Substitutions in an antibody Fv against fluoroacetyl-CoA thioesterase

The starting design is an antibody Fv modelled with both its heavy chain (HC) and light chain (LC) against a bacterial fluoroacetyl-CoA thioesterase. All structures and binding outcomes here are predictions, with no measurements behind them.

Target: MHIPVGVSATKTWTVTRELTIARVDDRLPAVLATPMMIYLMEIAAAEAIQPYLPEGWISVGISVAVRHLAATPVGMTVTARAEVVAVDERSVTFSVEAYDEREKIGEGTHARAPIELARFLHRLAVKTPPETA

Starting design: VH: QVQLVQSGAEVKKPGSSVKVSCKASGYTAIYDRASWVRQAPGQGLEYLGYIDLDDGYTNYNDKFKGRVTITADKSTSTAYMELSSLRSEDTAVYYCARLLYYDDGSSSMVWGQGTMVTVSS VL: DVVMTQSPLSLPVTLGQPASISCRSSQSLQVYGFVIFLYWFQQRPGQSPRRLIYKGSIRQSGVPDRFSGSGSGTDFTLKISRVEAEDVGVYYCMQNLQSPYTFGQGTKLEIK

Predicted starting complex, target first:
Amino acid sequence: MHIPVGVSATKTWTVTRELTIARVDDRLPAVLATPMMIYLMEIAAAEAIQPYLPEGWISVGISVAVRHLAATPVGMTVTARAEVVAVDERSVTFSVEAYDEREKIGEGTHARAPIELARFLHRLAVKTPPETA
Amino acid sequence: QVQLVQSGAEVKKPGSSVKVSCKASGYTAIYDRASWVRQAPGQGLEYLGYIDLDDGYTNYNDKFKGRVTITADKSTSTAYMELSSLRSEDTAVYYCARLLYYDDGSSSMVWGQGTMVTVSS
Amino acid sequence: DVVMTQSPLSLPVTLGQPASISCRSSQSLQVYGFVIFLYWFQQRPGQSPRRLIYKGSIRQSGVPDRFSGSGSGTDFTLKISRVEAEDVGVYYCMQNLQSPYTFGQGTKLEIK
Repeated sequence: MHIPVGVSATKTWTVTRELTIARVDDRLPAVLATPMMIYLMEIAAAEAIQPYLPEGWISVGISVAVRHLAATPVGMTVTARAEVVAVDERSVTFSVEAYDEREKIGEGTHARAPIELARFLHRLAVKTPPETA
Repeated sequence: QVQLVQSGAEVKKPGSSVKVSCKASGYTAIYDRASWVRQAPGQGLEYLGYIDLDDGYTNYNDKFKGRVTITADKSTSTAYMELSSLRSEDTAVYYCARLLYYDDGSSSMVWGQGTMVTVSS
Repeated sequence: DVVMTQSPLSLPVTLGQPASISCRSSQSLQVYGFVIFLYWFQQRPGQSPRRLIYKGSIRQSGVPDRFSGSGSGTDFTLKISRVEAEDVGVYYCMQNLQSPYTFGQGTKLEIK
């Protein structure tokens, strides 16, 4: 498979209460939760490279190193952009950024591994809880 | 242009085994998966399993538990399917399908002509 | 196993008219909201199957543009915009999300 350096995608959400830290506890501010910003970045990264993956393949995340720079309230849109900056035999590294309607709200790096999903799930099925002995 | 040739028709008795071959030629691929699919007379398609010629990884439909063995010879680009403990309901056309990926990023799927296996006493 | 259910199982069509075949899966074949694990095959009388559509909607090279695939989640459709005589045969959907890979029962398309 050939994944070009510089290929990119974006993903946009409208911030709903379910995407905010207030989902965890109503006493917390209704602003976009850091894990949800990261998830949006991951989805953008996955979408950027999916066209270059073989049939039955997806990518899975292997590392995230990002900073959440600003809060975004319910009702605003957030856009994440992911761009491939390096490709090696087993992983793809992305530059990731996120913006709301006013400013950059996050940035960093993310790495993903291409995997064949059915084969991955087959291997995963043998991973069972350890015996209690 | 990829050519995919399967071995010839076979007539077998119940309890015996059959081994069907599937040779591919006319290509250079970076990835090659050989799948086996069967079709009983007048019936639909049923997936048996596959082998990845690159590393020999196999996956089988549990319905055939222990009766199907899929192997390959990477040097000849040939895949094999062996079905043991044959029963009359194993009478079917057995197809090989090859999923090929090329170094330019393109892919193709090619089907063999089918091999009729008849199980009768 | 993922169960694949096609309808109709028999589809008589007048030449030049559209045809539509439905495939429903027992669980979603869509991952991340944009990866589709659904495929369509055609088997003409007396011939081996050939793939028409992969990843839900992408036409295999050499397949006429009158064939199109669509759908998401558990509901998928193969359409033929204008049926021609060479389109007679049996059409199958297939999933490769989970092992074992499974086919629908087939839809026999005939010219009436």

Numbering is sequential along each chain, and residues without HC or LC belong to the target. In CDR-L1, LC Y32, LC F34, LC V35 and LC F37 cover a surface running from helical A46 and Q50 across strand residue I58 to L117. The loop residue E55 lies between the two chains, paired with LC R51. HC R33 forms a salt bridge with E116, while HC D52 and HC D55 pair with R119. Each mutant is compared with its parent, the best design so far.

1. Introducing LC Y101F raises the predicted affinity. This CDR-L3 ring loses its hydrogen bond to E116 but stays against A118, which suggests that the site values nonpolar packing over the hydroxyl. The mutant becomes the parent.

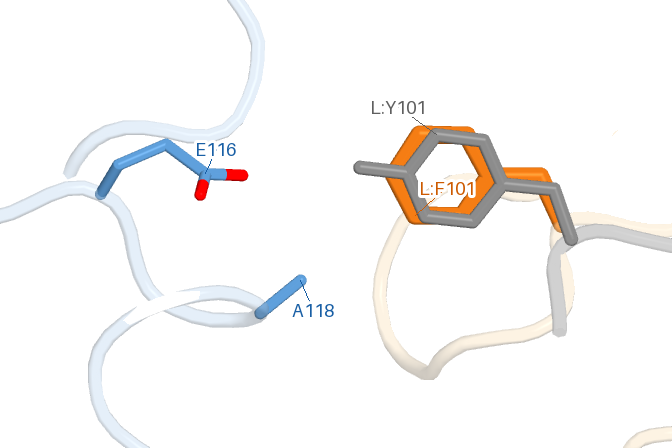
LC Y101F near E116 and A118, with the old side chain gray, the new one orange and target residues blue. Throughout, dashed lines are the polar contacts of just the one model drawn; the text follows the consensus of the predictions, so the two can differ.

2. Introduced together, HC Y57N + HC N59S + LC F34K + LC K55Y give a severely compromised predicted affinity. In the parent, HC Y57 rests on R119, LC F34 on A46, E47 and Q50, and LC K55 on L53 and E55. The mutant cannot be placed reliably, so blaming the lost rings is only a guess.

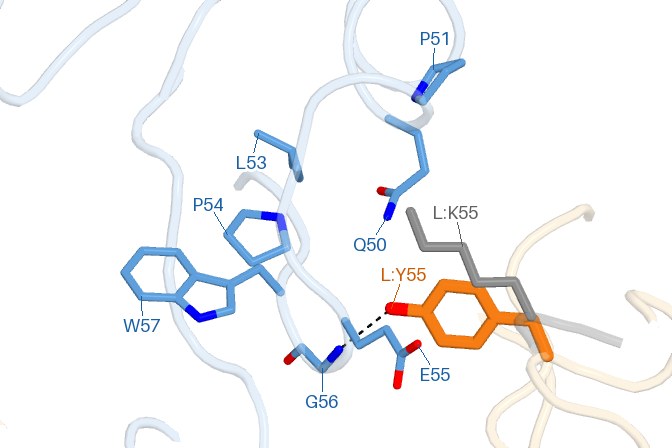
LC K55Y and the target segment around L53, P54 and E55.

3. For the HC D52N variant, the computed affinity holds steady. This CDR-H2 position trades its salt bridge with R119 for a hydrogen bond to E116, apparently an even exchange. Elsewhere HC Y50 settles against E116 and LC V35 leaves I58. The parent stays.

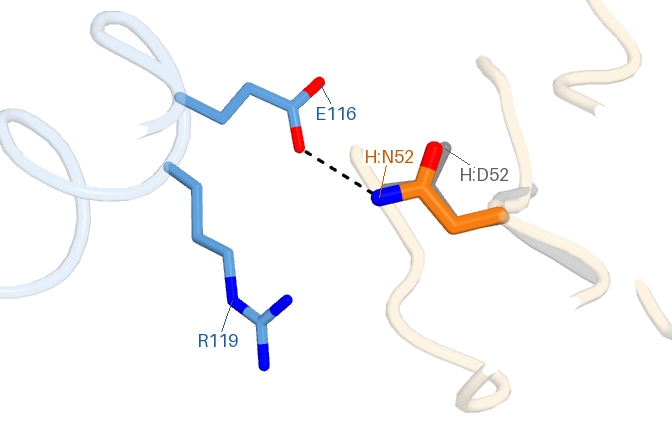
HC D52N with E116 and R119.

4. The LC F37H variant is predicted to bind less avidly than the parent. Phenylalanine spans G56, I58 and L117, whereas histidine keeps only G56. The smaller, more polar ring is probably a poor partner for those aliphatic side chains.

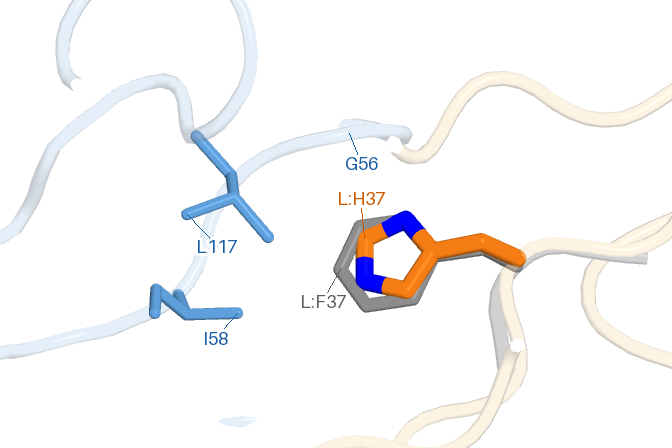
LC F37H with G56, I58 and L117.

5. Versus the parent, the LC L97M variant is predicted to be the stronger binder. Both side chains lie against L117 from CDR-L3, and LC K55 loses its hydrogen bond to the L53 backbone. Flexible methionine may fit better, though the contacts do not explain the gain. It is carried forward.

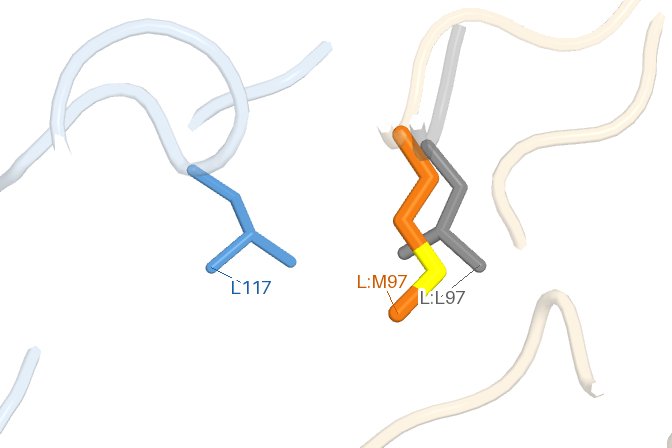
LC L97M with L117.

6. Taken as a set, HC Y57L + HC L99I + LC F37Y + LC S99F appears to disfavor modelled binding strongly. HC L57 still meets R119, LC Y37 covers G56, I58 and L117, and LC position 99 still only grazes A118. Around E55, HC I99 draws away and HC Y101 loses its hydrogen bond, although HC S107 gains one. That rearrangement, or a hydroxyl on the hydrophobic patch, could be costly, but no cause is isolated.

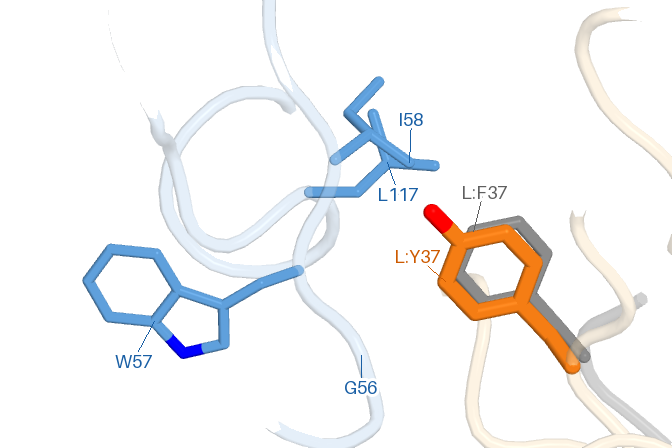
LC F37Y with G56, W57, I58 and L117.

7. Introducing HC Y102G + LC V31F + LC Y32S + LC V35K sharply lowers the predicted affinity. LC Y32 lies on A46 and I58 and hydrogen-bonds to R112 and the S59 backbone, and serine does none of this. LC K35 likewise abandons Q50 and I58. Stripping CDR-L1 is the likeliest cause, even though LC F31 now reaches I58.

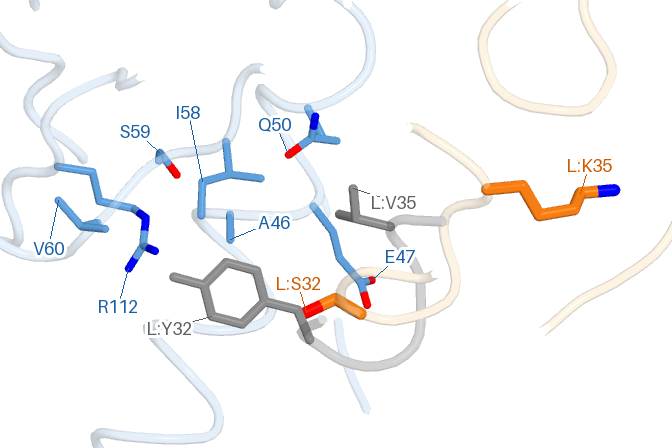
LC Y32S + LC V35K with A46, Q50, I58, S59 and R112.

8. Introduced together, HC R33Q + HC D52N + HC Y101M + LC Y54K give an improved predicted affinity. HC Q33 and HC N52 both hydrogen-bond to E116, replacing salt bridges to E116 and R119 but removing a carboxylate from beside E116. In CDR-H3, HC M101 gives up the tyrosine's bond to the E55 backbone and extends along Y52, L53 and P54. LC K54 only brushes E55, while HC I30 and HC Y31 pick up H2 and W57, respectively. Broader packing and less repulsion may both help, but the credit cannot be divided. All four substitutions enter the parent.

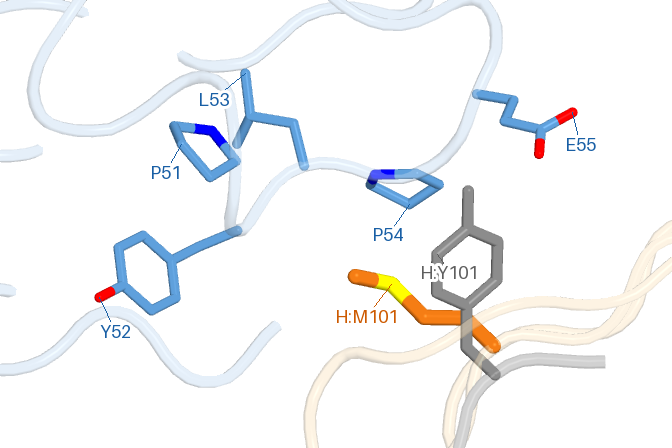
HC Y101M with the target segment from P51 to E55.

9. For the HC D103Y variant, the computed affinity is essentially unchanged. This CDR-H3 aspartate only skims H2, and tyrosine finds no lasting partner, so there seems little to lose. The parent is retained.

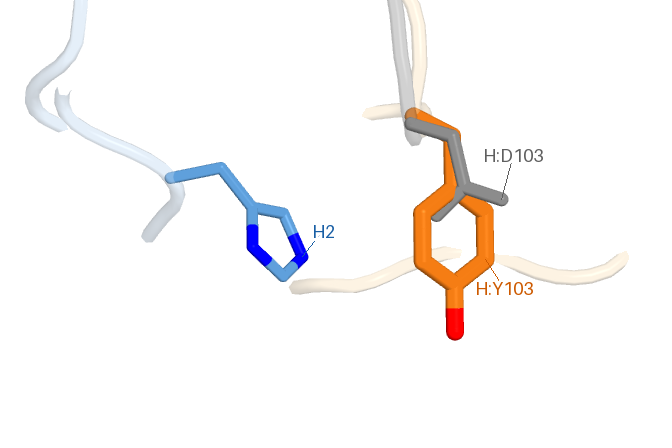
HC D103Y with target residue H2.

10. The HC Q33R + HC D103E + LC K54Y + LC F101H variant is expected to bind less avidly than the parent. HC R33 regains its E116 salt bridge and bonds to the E55 backbone, yet LC H101 loses A118. The other two positions are marginal before and after. A preference for a nonpolar ring at A118 would agree with mutant 1, though the arginine may also contribute.

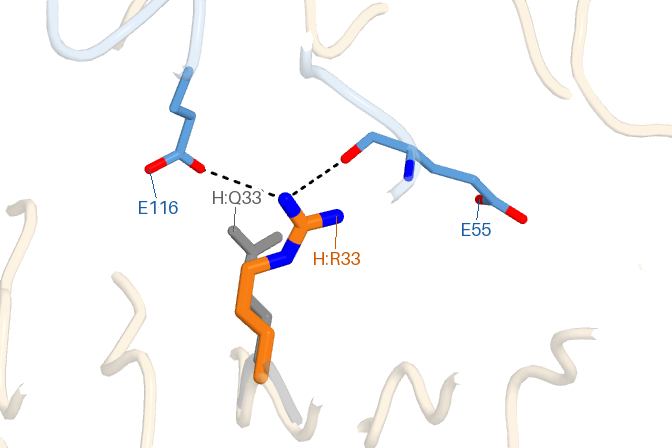
HC Q33R with E55 and E116.

11. Versus the parent, the HC N52D variant is predicted to be an equally good binder. The hydrogen bond to E116 gives way to the R119 salt bridge, reversing the even exchange of mutant 3. Asparagine stays.

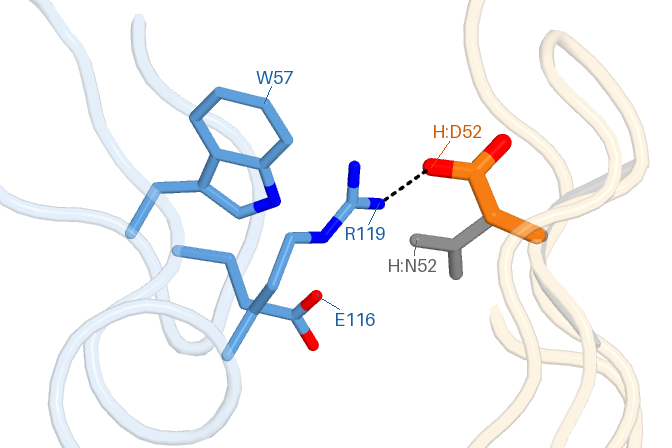
HC N52D with W57, E116 and R119.

12. Taken as a set, HC D103E + HC S106K + LC K54Y + LC Q60E appears neutral for modelled binding and is not kept. LC Y54 leans on E55 again, HC E103 grazes H2, and the other two make no lasting contact. Hydrogen bonds from HC N52 to E116 and HC S107 to E55 disappear. Since HC D103E and LC K54Y are tolerated here, suspicion in mutant 10 falls on its other substitutions.

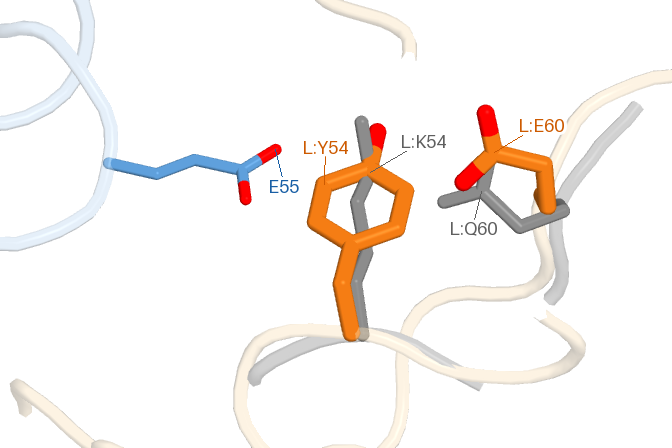
LC K54Y + LC Q60E with E55.

13. Introducing LC Y39A leaves the predicted affinity about where it was. The tyrosine's glancing contact with E55 and G56 vanishes, as does a backbone hydrogen bond between LC M97 and A118. A new salt bridge from LC K54 to E55 may compensate. The parent stands.

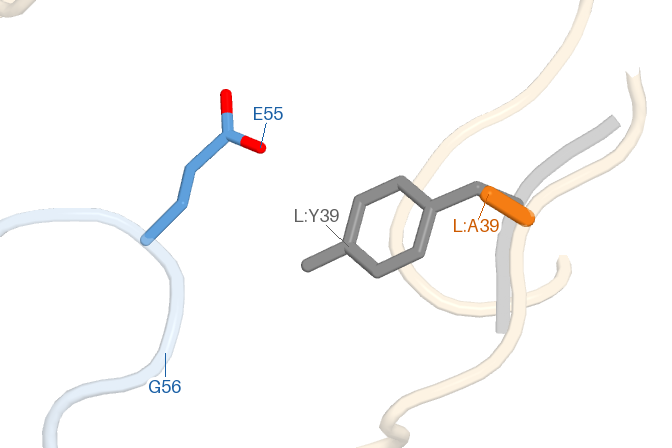
LC Y39A with E55 and G56.

14. Introduced into the binder, HC Y57W conserves the computed affinity. The larger CDR-H2 ring keeps R119 and reaches H122 and R123, while HC N52 loses its bond to E116. The wider footprint brings no evident net benefit, and tyrosine stays.

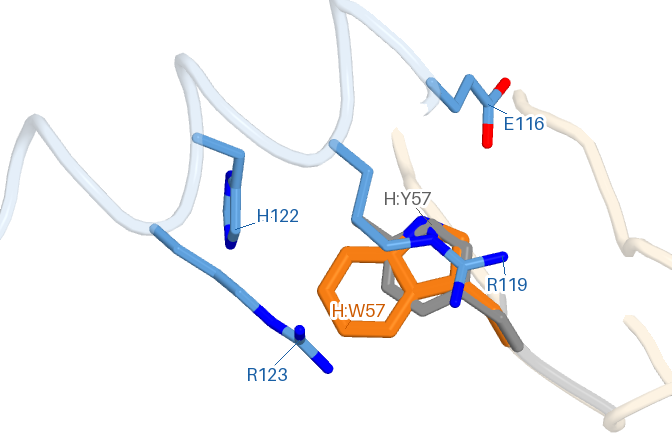
HC Y57W with E116, R119, H122 and R123.

15. For the HC N52L variant, the predicted affinity holds steady. Leucine cannot hydrogen-bond to E116 and only skims it and R119, while HC M101 slips off Y52. A polar contact from HC position 52 therefore seems dispensable. The parent is unchanged.

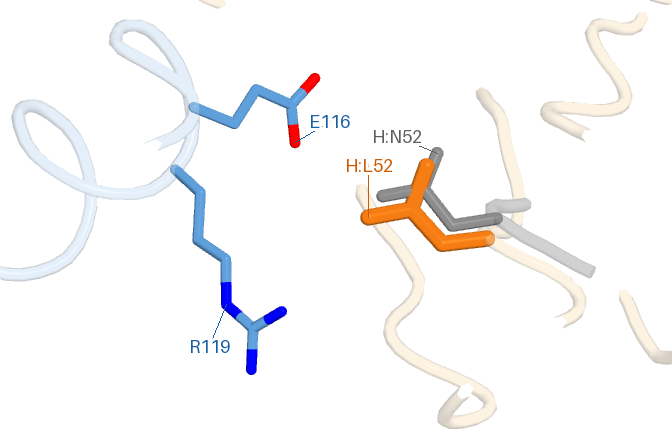
HC N52L with E116 and R119.

16. The LC F37S variant is expected to bind less avidly than the parent. Serine loses G56, I58 and L117 altogether. As with histidine, the inference is that this patch needs a large hydrophobic cover.

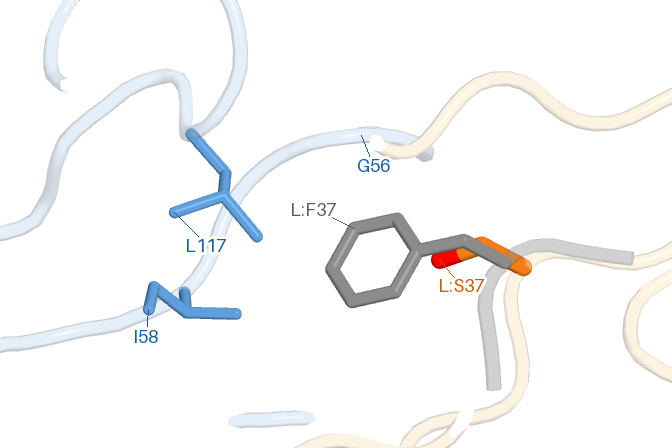
LC F37S with G56, I58 and L117.

17. Versus the parent, the LC V35I variant is predicted to bind about equally well. Isoleucine meets Q50 and I58 as valine does, while LC Y32 leaves I58 and LC M97 loses its backbone bond to A118. The extra methyl group seems tolerated but unhelpful, and it is not kept.

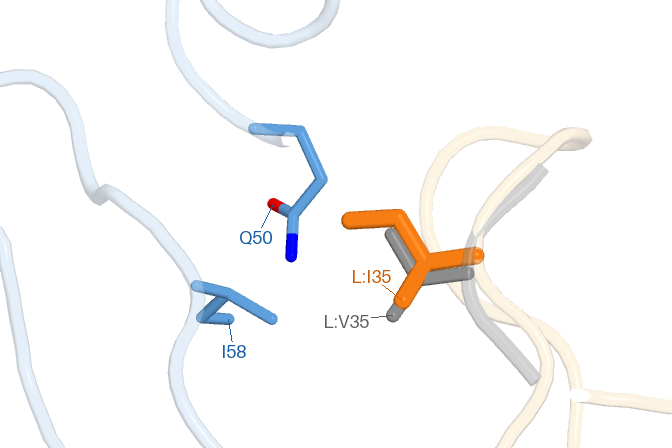
LC V35I with Q50 and I58.

The best design overall is mutant 8, which carries HC R33Q + HC D52N + HC Y101M + LC Y54K + LC L97M + LC Y101F. It is predicted to bind far better than the start, and its interface is modelled with confidence.

Final design: VH: QVQLVQSGAEVKKPGSSVKVSCKASGYTAIYDQASWVRQAPGQGLEYLGYINLDDGYTNYNDKFKGRVTITADKSTSTAYMELSSLRSEDTAVYYCARLLMYDDGSSSMVWGQGTMVTVSS VL: DVVMTQSPLSLPVTLGQPASISCRSSQSLQVYGFVIFLYWFQQRPGQSPRRLIKKGSIRQSGVPDRFSGSGSGTDFTLKISRVEAEDVGVYYCMQNMQSPFTFGQGTKLEIK

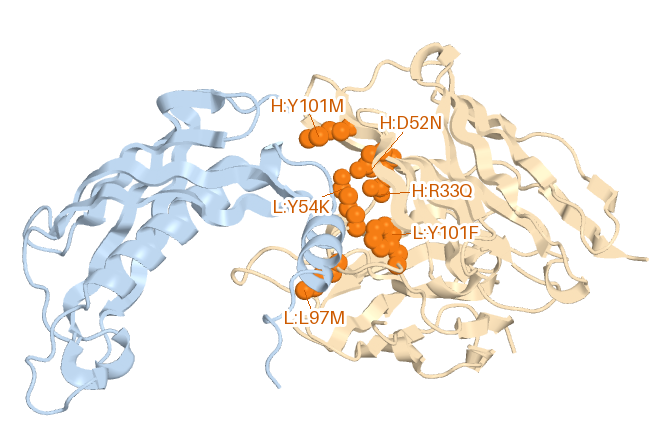
The final complex, with the target pale blue, the binder pale orange and side chains that differ from the start as orange spheres.

Against this target, the predictions favor an aromatic and aliphatic cover over A46, Q50, I58 and L117. The case for LC F37 is clearest, since histidine and serine each weaken predicted binding on their own. LC Y32, LC F34 and a branched hydrophobic residue at LC position 35 also look worth keeping, although their losses occur only in combined mutants. Beside L117 and A118, the preferred residues are LC M97 and LC F101.

Around this core, the best model pairs E55 with LC R51 and R119 with HC D55. It also offers E116 neutral hydrogen-bond donors and lays HC M101 along Y52 to P54, an arrangement supported only as a set. HC positions 52 and 103 and LC position 39 are permissive, and a larger ring at HC position 57 adds no clear benefit. The predictions argue against small, polar or charged replacements in the hydrophobic core, and against assuming that another salt bridge or hydrogen bond makes a better design.